Student: The target is a phytocyanin domain-containing protein from the orchid Dendrobium, and the binder is a nanobody, a single antibody domain. I have both sequences, numbered straight along each chain rather than by an antibody scheme.
Target: MAQQRLWVALLVILLLKSKPTESNHYVVGDNEGWTYGVSSWPKGKVFYHNNVLVCMYEAVFNYQAGFHNVVRVNRHEYETCQPNPNSKTYDSGHDELRLKRGMNYFICSVPGHCHDGGMNISINAL
Starting nanobody: EVQLVESGGGLVRAGGSLRLSCAASLRTSTFRILGMGWFRQDPGKEREFVAAIAAKDDYTSYPDSVKGRFTISKDNARNAVYLQMNNLKPEDTAVYYCAVELLRLDAKRAKYYWGQGTQVTVSS

The two are predicted to dock like this:
Amino acid sequence: MAQQRLWVALLVILLLKSKPTESNHYVVGDNEGWTYGVSSWPKGKVFYHNNVLVCMYEAVFNYQAGFHNVVRVNRHEYETCQPNPNSKTYDSGHDELRLKRGMNYFICSVPGHCHDGGMNISINAL
Amino acid sequence: EVQLVESGGGLVRAGGSLRLSCAASLRTSTFRILGMGWFRQDPGKEREFVAAIAAKDDYTSYPDSVKGRFTISKDNARNAVYLQMNNLKPEDTAVYYCAVELLRLDAKRAKYYWGQGTQVTVSS
């Protein structure tokens, strides 16, 4: 009884210390933000999709307004860095975009930023 | 290691024009300028985006409040950016800051650098 309570207490402490590092907001690029070379940022991270009945999960893009933009794209547009001309472009400098279940693709469409600058990310949201 | 030198601010009557200039001086390391721009700030308010131009291409961006009145341009050889401000209004009165996004090629990381600001005052 006392030994089981100790092991249970240690497991609870370990679980509390190992609480998920995920949040309702995934800050793209962390403190560096949405900038050159961000393409590797999602690696090794776990993402969940937005479910308004359970929890709001969004990708947050921080940058200086006017220097970059954010365009949600499909896989082909992501691979070619060529967004549809009619796509919505987010350019406020602080954009919060909901994650859909499955693959989410985002690029900066400023010339040269996606292809040459690595301003493209893919997020598999569970 | 990076200096931004702003000039061209001053006092002007409503309807007048000013031209702001900003040059980036790069002292060390190989840097690549990714873009340059102008922001403005009134006392007690947040900094407002005014104009930006990408270093590659002629891609420019403006908020609606200045479209058609302000024009940003660049001189890549001088690492300089200019803001032509026409048909100035009293609400354009602010401190105007130059900003640059620089990529450090050795670290493959980009950062923003800011000038000290130049005052623009538009009188009625």
Where do they meet?

Tutor: On a patch of target loops: E32, T35 and Y36; Q64 through N69; and V110 to G112, with H113 beginning a helix beside them. In the starting model, the nanobody's A52, F39 and Y112 rest on target F67, its R109 pairs with target E32, and its L34 lies on target Y36. Every structure and outcome we discuss is a computer prediction; no assay stands behind any of it.

Student: The first design pairs G37S in CDR1 with A54G in CDR2. In the template, G37 only grazes target F67, and A54 only grazes V110. Give me a verdict: tighter, looser or the same?

Tutor: Looser, by a large predicted margin, so the template stays. The model no longer places the nanobody reliably, so there are no new contacts to read. Both changes are small, and the old contacts don't explain so large a drop.

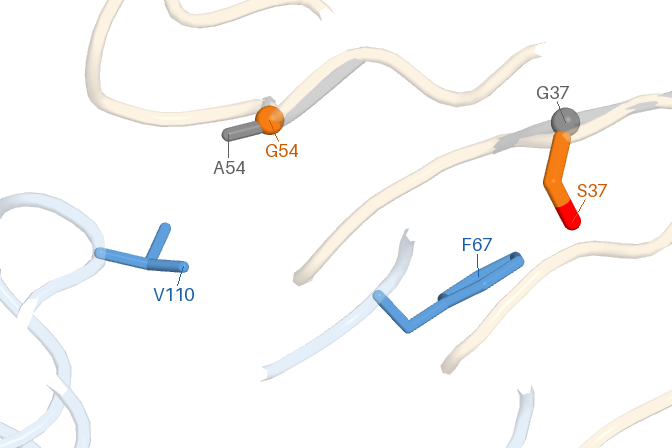
Close-up of G37S and A54G laid onto the earlier design's pose, near target residues F67 and V110, with old side chains gray, new ones orange and the target's residues blue. Here and below, any dashes link polar atoms that lie close in one sampled model; the text follows the consensus of the predictions, so the two can differ.

Student: Next come K56V in CDR2 and Y112I in CDR3. K56 forms a salt bridge with target D116; Y112 lies against Q64 and F67 and hydrogen-bonds to the backbone of Q64. Does this variant bind more or less avidly than the template?

Tutor: More avidly, the prediction says, and plainly so; it becomes the template. V56 now rests on target P111, and I112 keeps Q64 and F67 without the hydrogen bond. Elsewhere, A99 gains contact with F67, while E101 loses its hydrogen bond to T35. Perhaps greasy side chains suit this surface well enough to repay the lost polar links, but the pair can't be separated.

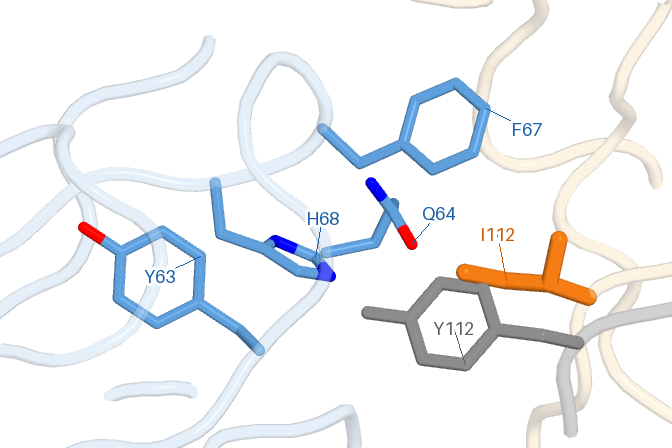
Close-up of Y112I with target residues Y63, Q64, F67 and H68.

Student: Now two CDR2 mutations: A52L and V56K. A52 sits on target G66 and F67, and V56 on P111. Is binding lost?

Tutor: Yes, the model expects a large decline, and the template stands. No trustworthy placement emerges. Leucine may be too bulky where alanine fits, but V56K also swaps a greasy contact for a charge, so the blame can't be assigned.

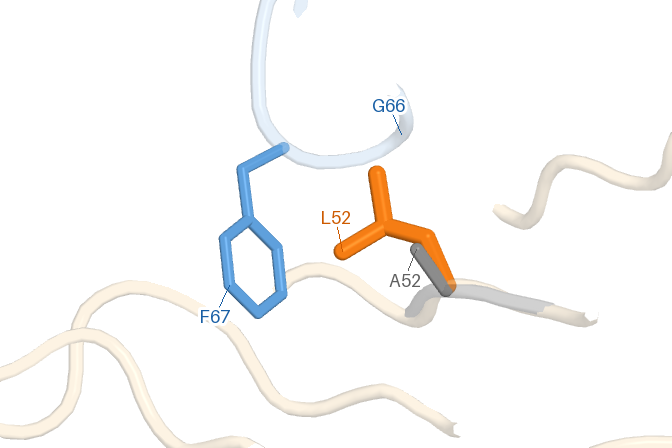
Close-up of A52L laid onto the earlier design's pose, near target residues G66 and F67.

Student: Then G35N in CDR1 with E101N in CDR3. G35 merely brushes target F67; E101 touches F67 and H68 and hydrogen-bonds to H68. True or false: this design outperforms the template?

Tutor: True, by a plain predicted margin, and it is the new template. N35 now lies on F67, and its side chain hydrogen-bonds to that residue's backbone. N101 keeps F67 but gives up H68. The likely gain is at 35, where glycine had no side chain to offer, though the two mutations were never tested apart.

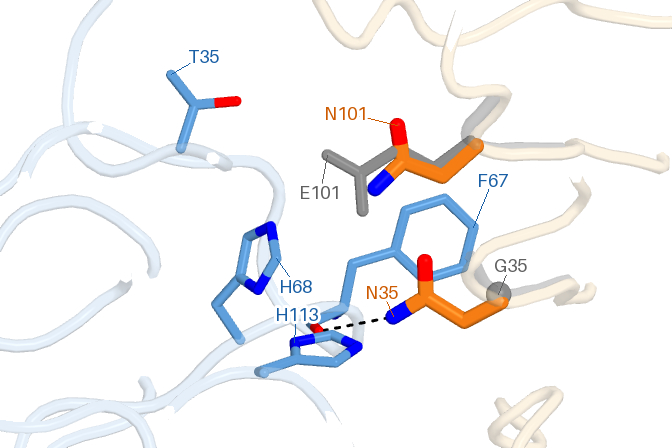
Close-up of G35N and E101N with target residues T35, F67, H68 and H113.

Student: How do D57S in CDR2 and L103P in CDR3 alter recognition? D57 rests on target P111 and L103 on Y36.

Tutor: Recognition is predicted to worsen greatly, so the template is kept. The binding pose becomes unreliable. Proline restricts the backbone, which may disturb the CDR3 loop, but D57S could contribute too.

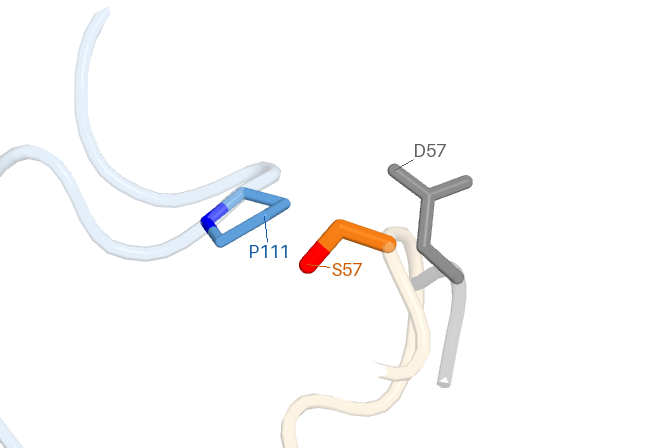
Close-up of D57S laid onto the earlier design's pose, near target residue P111.

Student: Back to N35, with its contact and hydrogen bond at F67. The design is N35L plus K108D, and K108 in CDR3 just grazes target Y36. Tighter, looser or the same?

Tutor: Looser, and by a lot, in the model's estimate; the template holds. No dependable contacts remain to describe. Leucine's side chain cannot hydrogen-bond as asparagine's does, a plausible cost, while K108D reverses a charge at the same time.

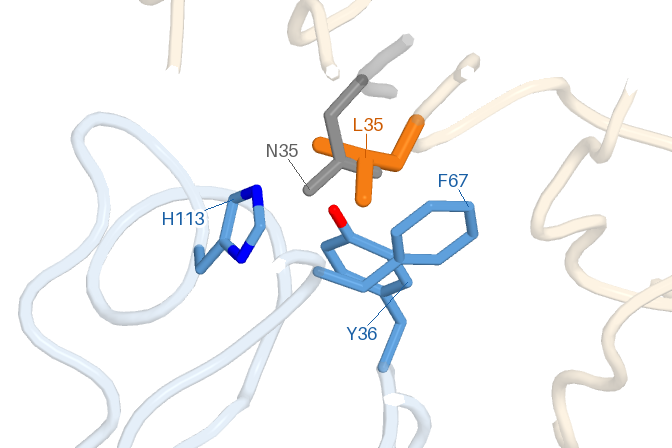
Close-up of N35L with target residues Y36, F67 and H113.

Student: What about N35H with R109T? R109, in CDR3, touches target E32 and forms a salt bridge with it. Would this variant bind more avidly or less?

Tutor: Less avidly, with another large predicted drop, and the template is unchanged. The nanobody again has no settled placement. Threonine carries no charge to answer E32, which may matter, but histidine at 35 is an equal suspect.

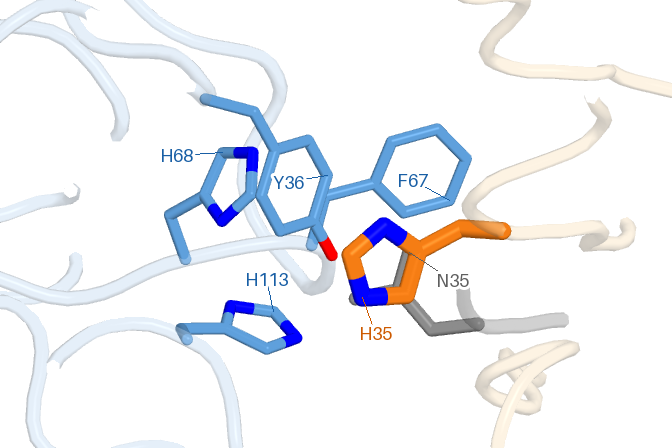
Close-up of N35H with target residues Y36, F67, H68 and H113.

Student: Two gentler swaps: L34I in CDR1 and R109K in CDR3. L34 lies on target Y36, and R109 still holds E32. Is binding lost?

Tutor: No, the prediction is a plain gain, and this becomes the template. I34 keeps Y36 and adds H113; K109 keeps both the contact and the salt bridge with E32. Both swaps preserve the character of the side chain, and the added H113 contact may help, though the pair's gain can't be divided.

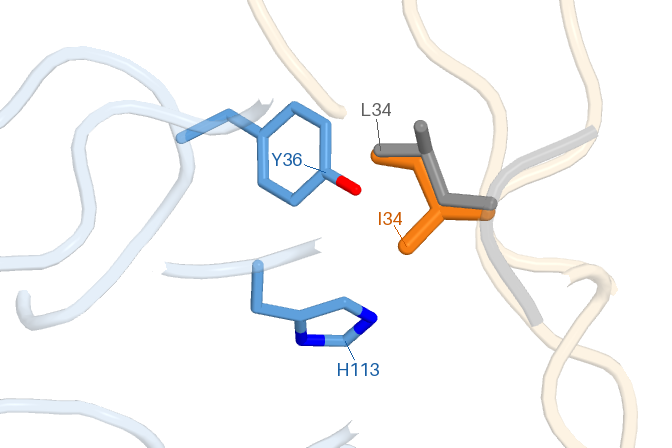
Close-up of L34I with target residues Y36 and H113.

Student: A52L returns, now with R32E in CDR1. A52 still sits on target G66 and F67; R32 has no steady contact. True or false: it outperforms the template?

Tutor: False; it is predicted to do far worse, and the template remains. Here there is a pose to read, and it has shifted. L52 keeps F67 but loses G66. I34 trades Y36 for G112, and N35 leaves F67 to hydrogen-bond with H113. The backbone of R47 gains a hydrogen bond to Q64. Leucine's extra bulk may push the nanobody aside, but the charge reversal at 32 clouds that reading.

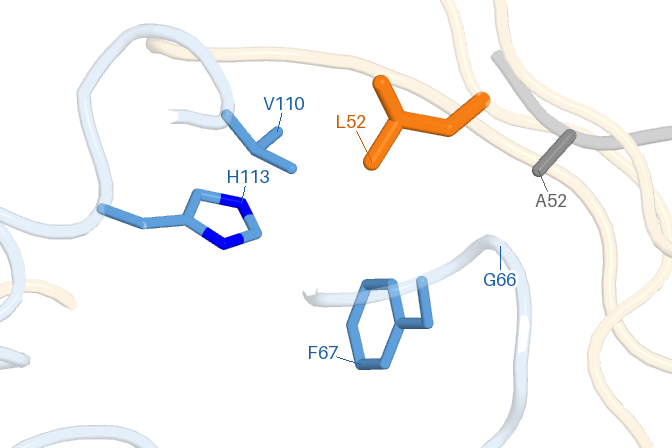
Close-up of A52L with target residues G66, F67, V110 and H113.

Student: How does G37K with S61G change recognition? G37 grazes target F67, and S61, in CDR2, grazes G66.

Tutor: It worsens sharply by prediction, so the template stays put. The complex is no longer modelled with any certainty. A long, charged lysine beside aromatic F67 is a likely problem, though S61G isn't cleared.

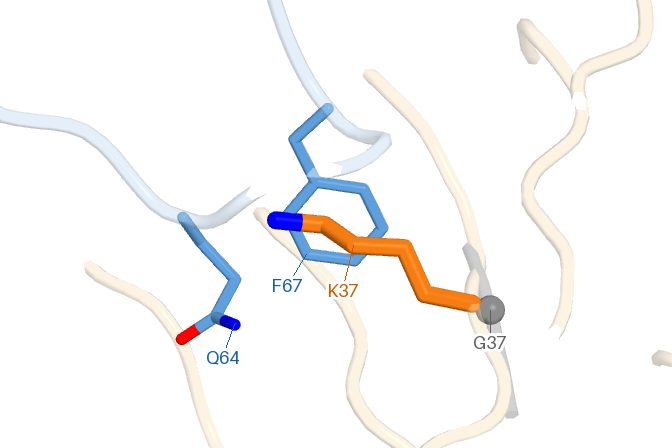
Close-up of G37K laid onto the earlier design's pose, near target residues Q64 and F67.

Student: Now N35S and G37V, both in CDR1. N35 holds target F67 by contact and hydrogen bond, while G37 only skims it. Your verdict?

Tutor: Looser, again by a wide predicted margin; the template is kept. No firm pose results. Serine is polar but shorter than asparagine, so it may not reach as well, and valine adds bulk at 37. Either could be at fault.

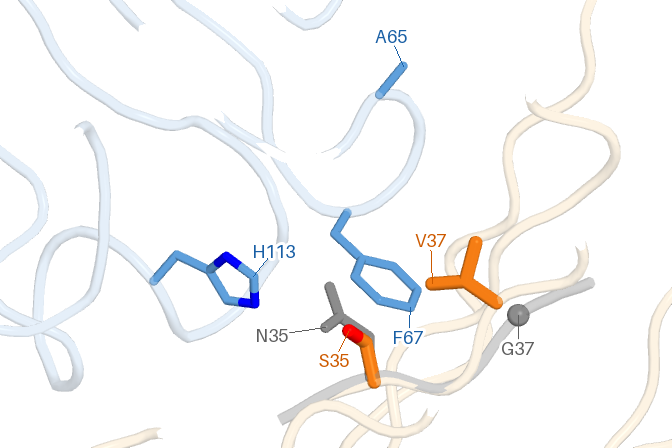
Close-up of N35S and G37V laid onto the earlier design's pose, near target residues A65, F67 and H113.

Student: V56I in CDR2 comes with A99R in CDR3. V56 rests on target P111 and A99 on F67. More avid than the template, or less?

Tutor: Less avid, and the modelled loss is large, so the template survives. The contacts can't be read with confidence. Arginine brings size and charge to a spot where small alanine meets F67, a more obvious disruption than valine to isoleucine, but that remains a guess.

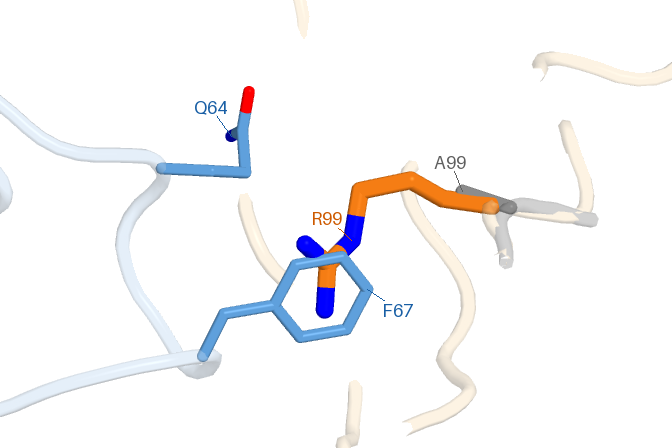
Close-up of A99R laid onto the earlier design's pose, near target residues Q64 and F67.

Student: Then V56I with D58G, also in CDR2. V56 touches target P111; D58 has no steady contact. Is binding lost?

Tutor: Yes, a large decline is predicted, and the template stands. I56 loses its hold on P111, G58 touches nothing steadily, and Y59 loses V110. Glycine may loosen the loop, but these few lost contacts don't fully explain the size of the fall.

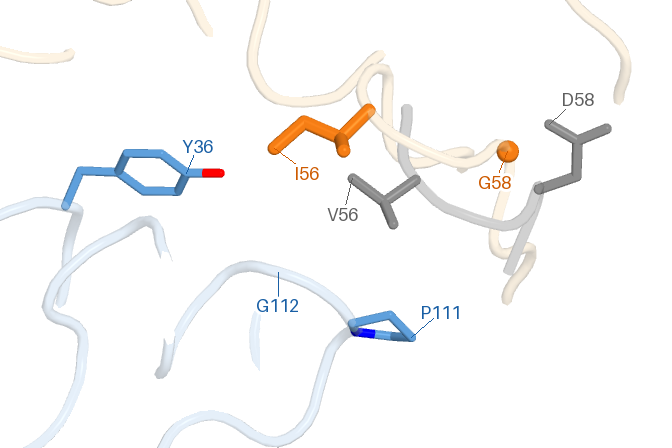
Close-up of V56I and D58G with target residues P111, G112 and Y36.

Student: A52K and L103A: A52 sits on target G66 and F67, L103 on Y36. True or false: this variant outperforms the template?

Tutor: False; it is expected to fall far short, and the template is retained. The model finds no reliable placement. Lysine puts length and charge where alanine was small, and L103A trims a greasy side chain facing Y36. Both are plausible costs.

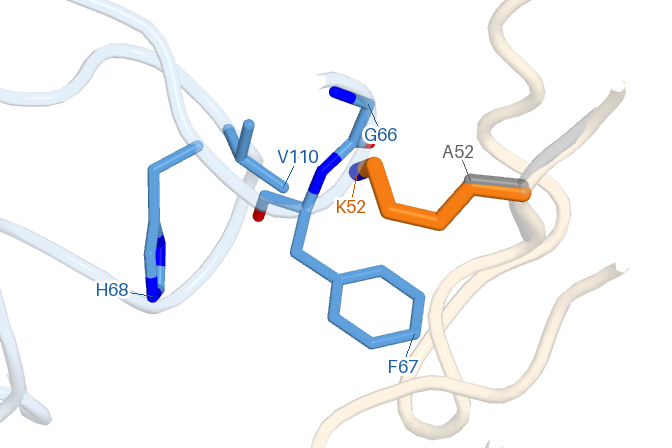
Close-up of A52K laid onto the earlier design's pose, near target residues G66, F67, H68 and V110.

Student: And I34T with S61G? I34 touches target Y36 and H113, and S61 grazes G66. How does recognition change?

Tutor: It worsens greatly in the prediction, leaving the template as it was. The pose is again unreliable. Threonine is more polar than isoleucine and may suit Y36 less well, though S61G shares the suspicion.

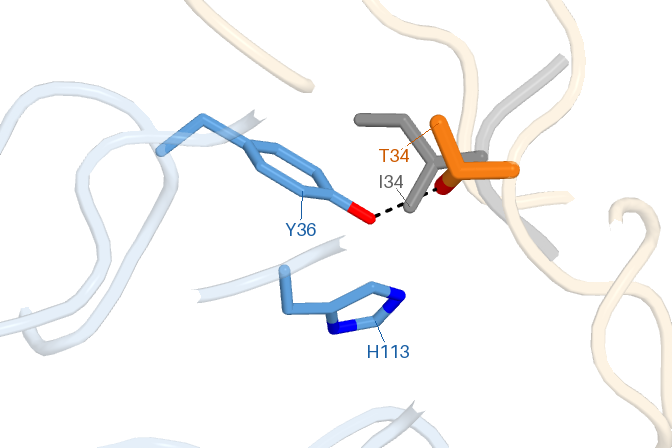
Close-up of I34T with target residues Y36 and H113.

Student: So which design finishes best?

Tutor: The one carrying L34I, G35N, K56V, E101N, R109K and Y112I. It is predicted to be far better than the start, with moderate confidence in its interface.
Best design: EVQLVESGGGLVRAGGSLRLSCAASLRTSTFRIINMGWFRQDPGKEREFVAAIAAVDDYTSYPDSVKGRFTISKDNARNAVYLQMNNLKPEDTAVYYCAVNLLRLDAKKAKIYWGQGTQVTVSS

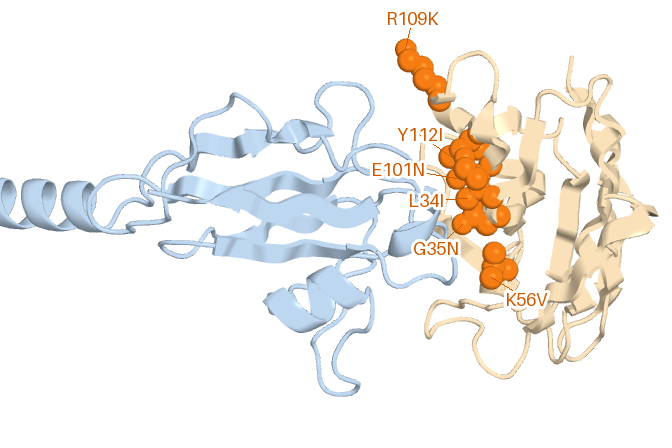
The whole final complex, target pale blue and nanobody pale orange, with the side chains that differ from the start shown as orange spheres.

Student: What does this target want from a binder?

Tutor: The predictions favor a snug, mostly greasy surface centred on target F67, with a few well-placed polar groups. Around F67, they favor small alanines at 52 and 99, isoleucine at 112, and asparagine at 35, whose side chain also hydrogen-bonds to the F67 backbone. Leucine, histidine and serine at 35 all came out far worse, as did leucine and lysine at 52.

Student: And around the edges?

Tutor: Isoleucine at 34 and leucine at 103 cover Y36, while V56, D57 and Y59 meet P111. A positive charge at 109 answers E32; both arginine and lysine keep that salt bridge. Avoid crowding or charging the spots beside F67, and leave G37 alone, since serine, lysine and valine all failed there in the model. Keep some doubt, though: every mutation was tried alongside another, so these are patterns across pairs, not proof about any single residue.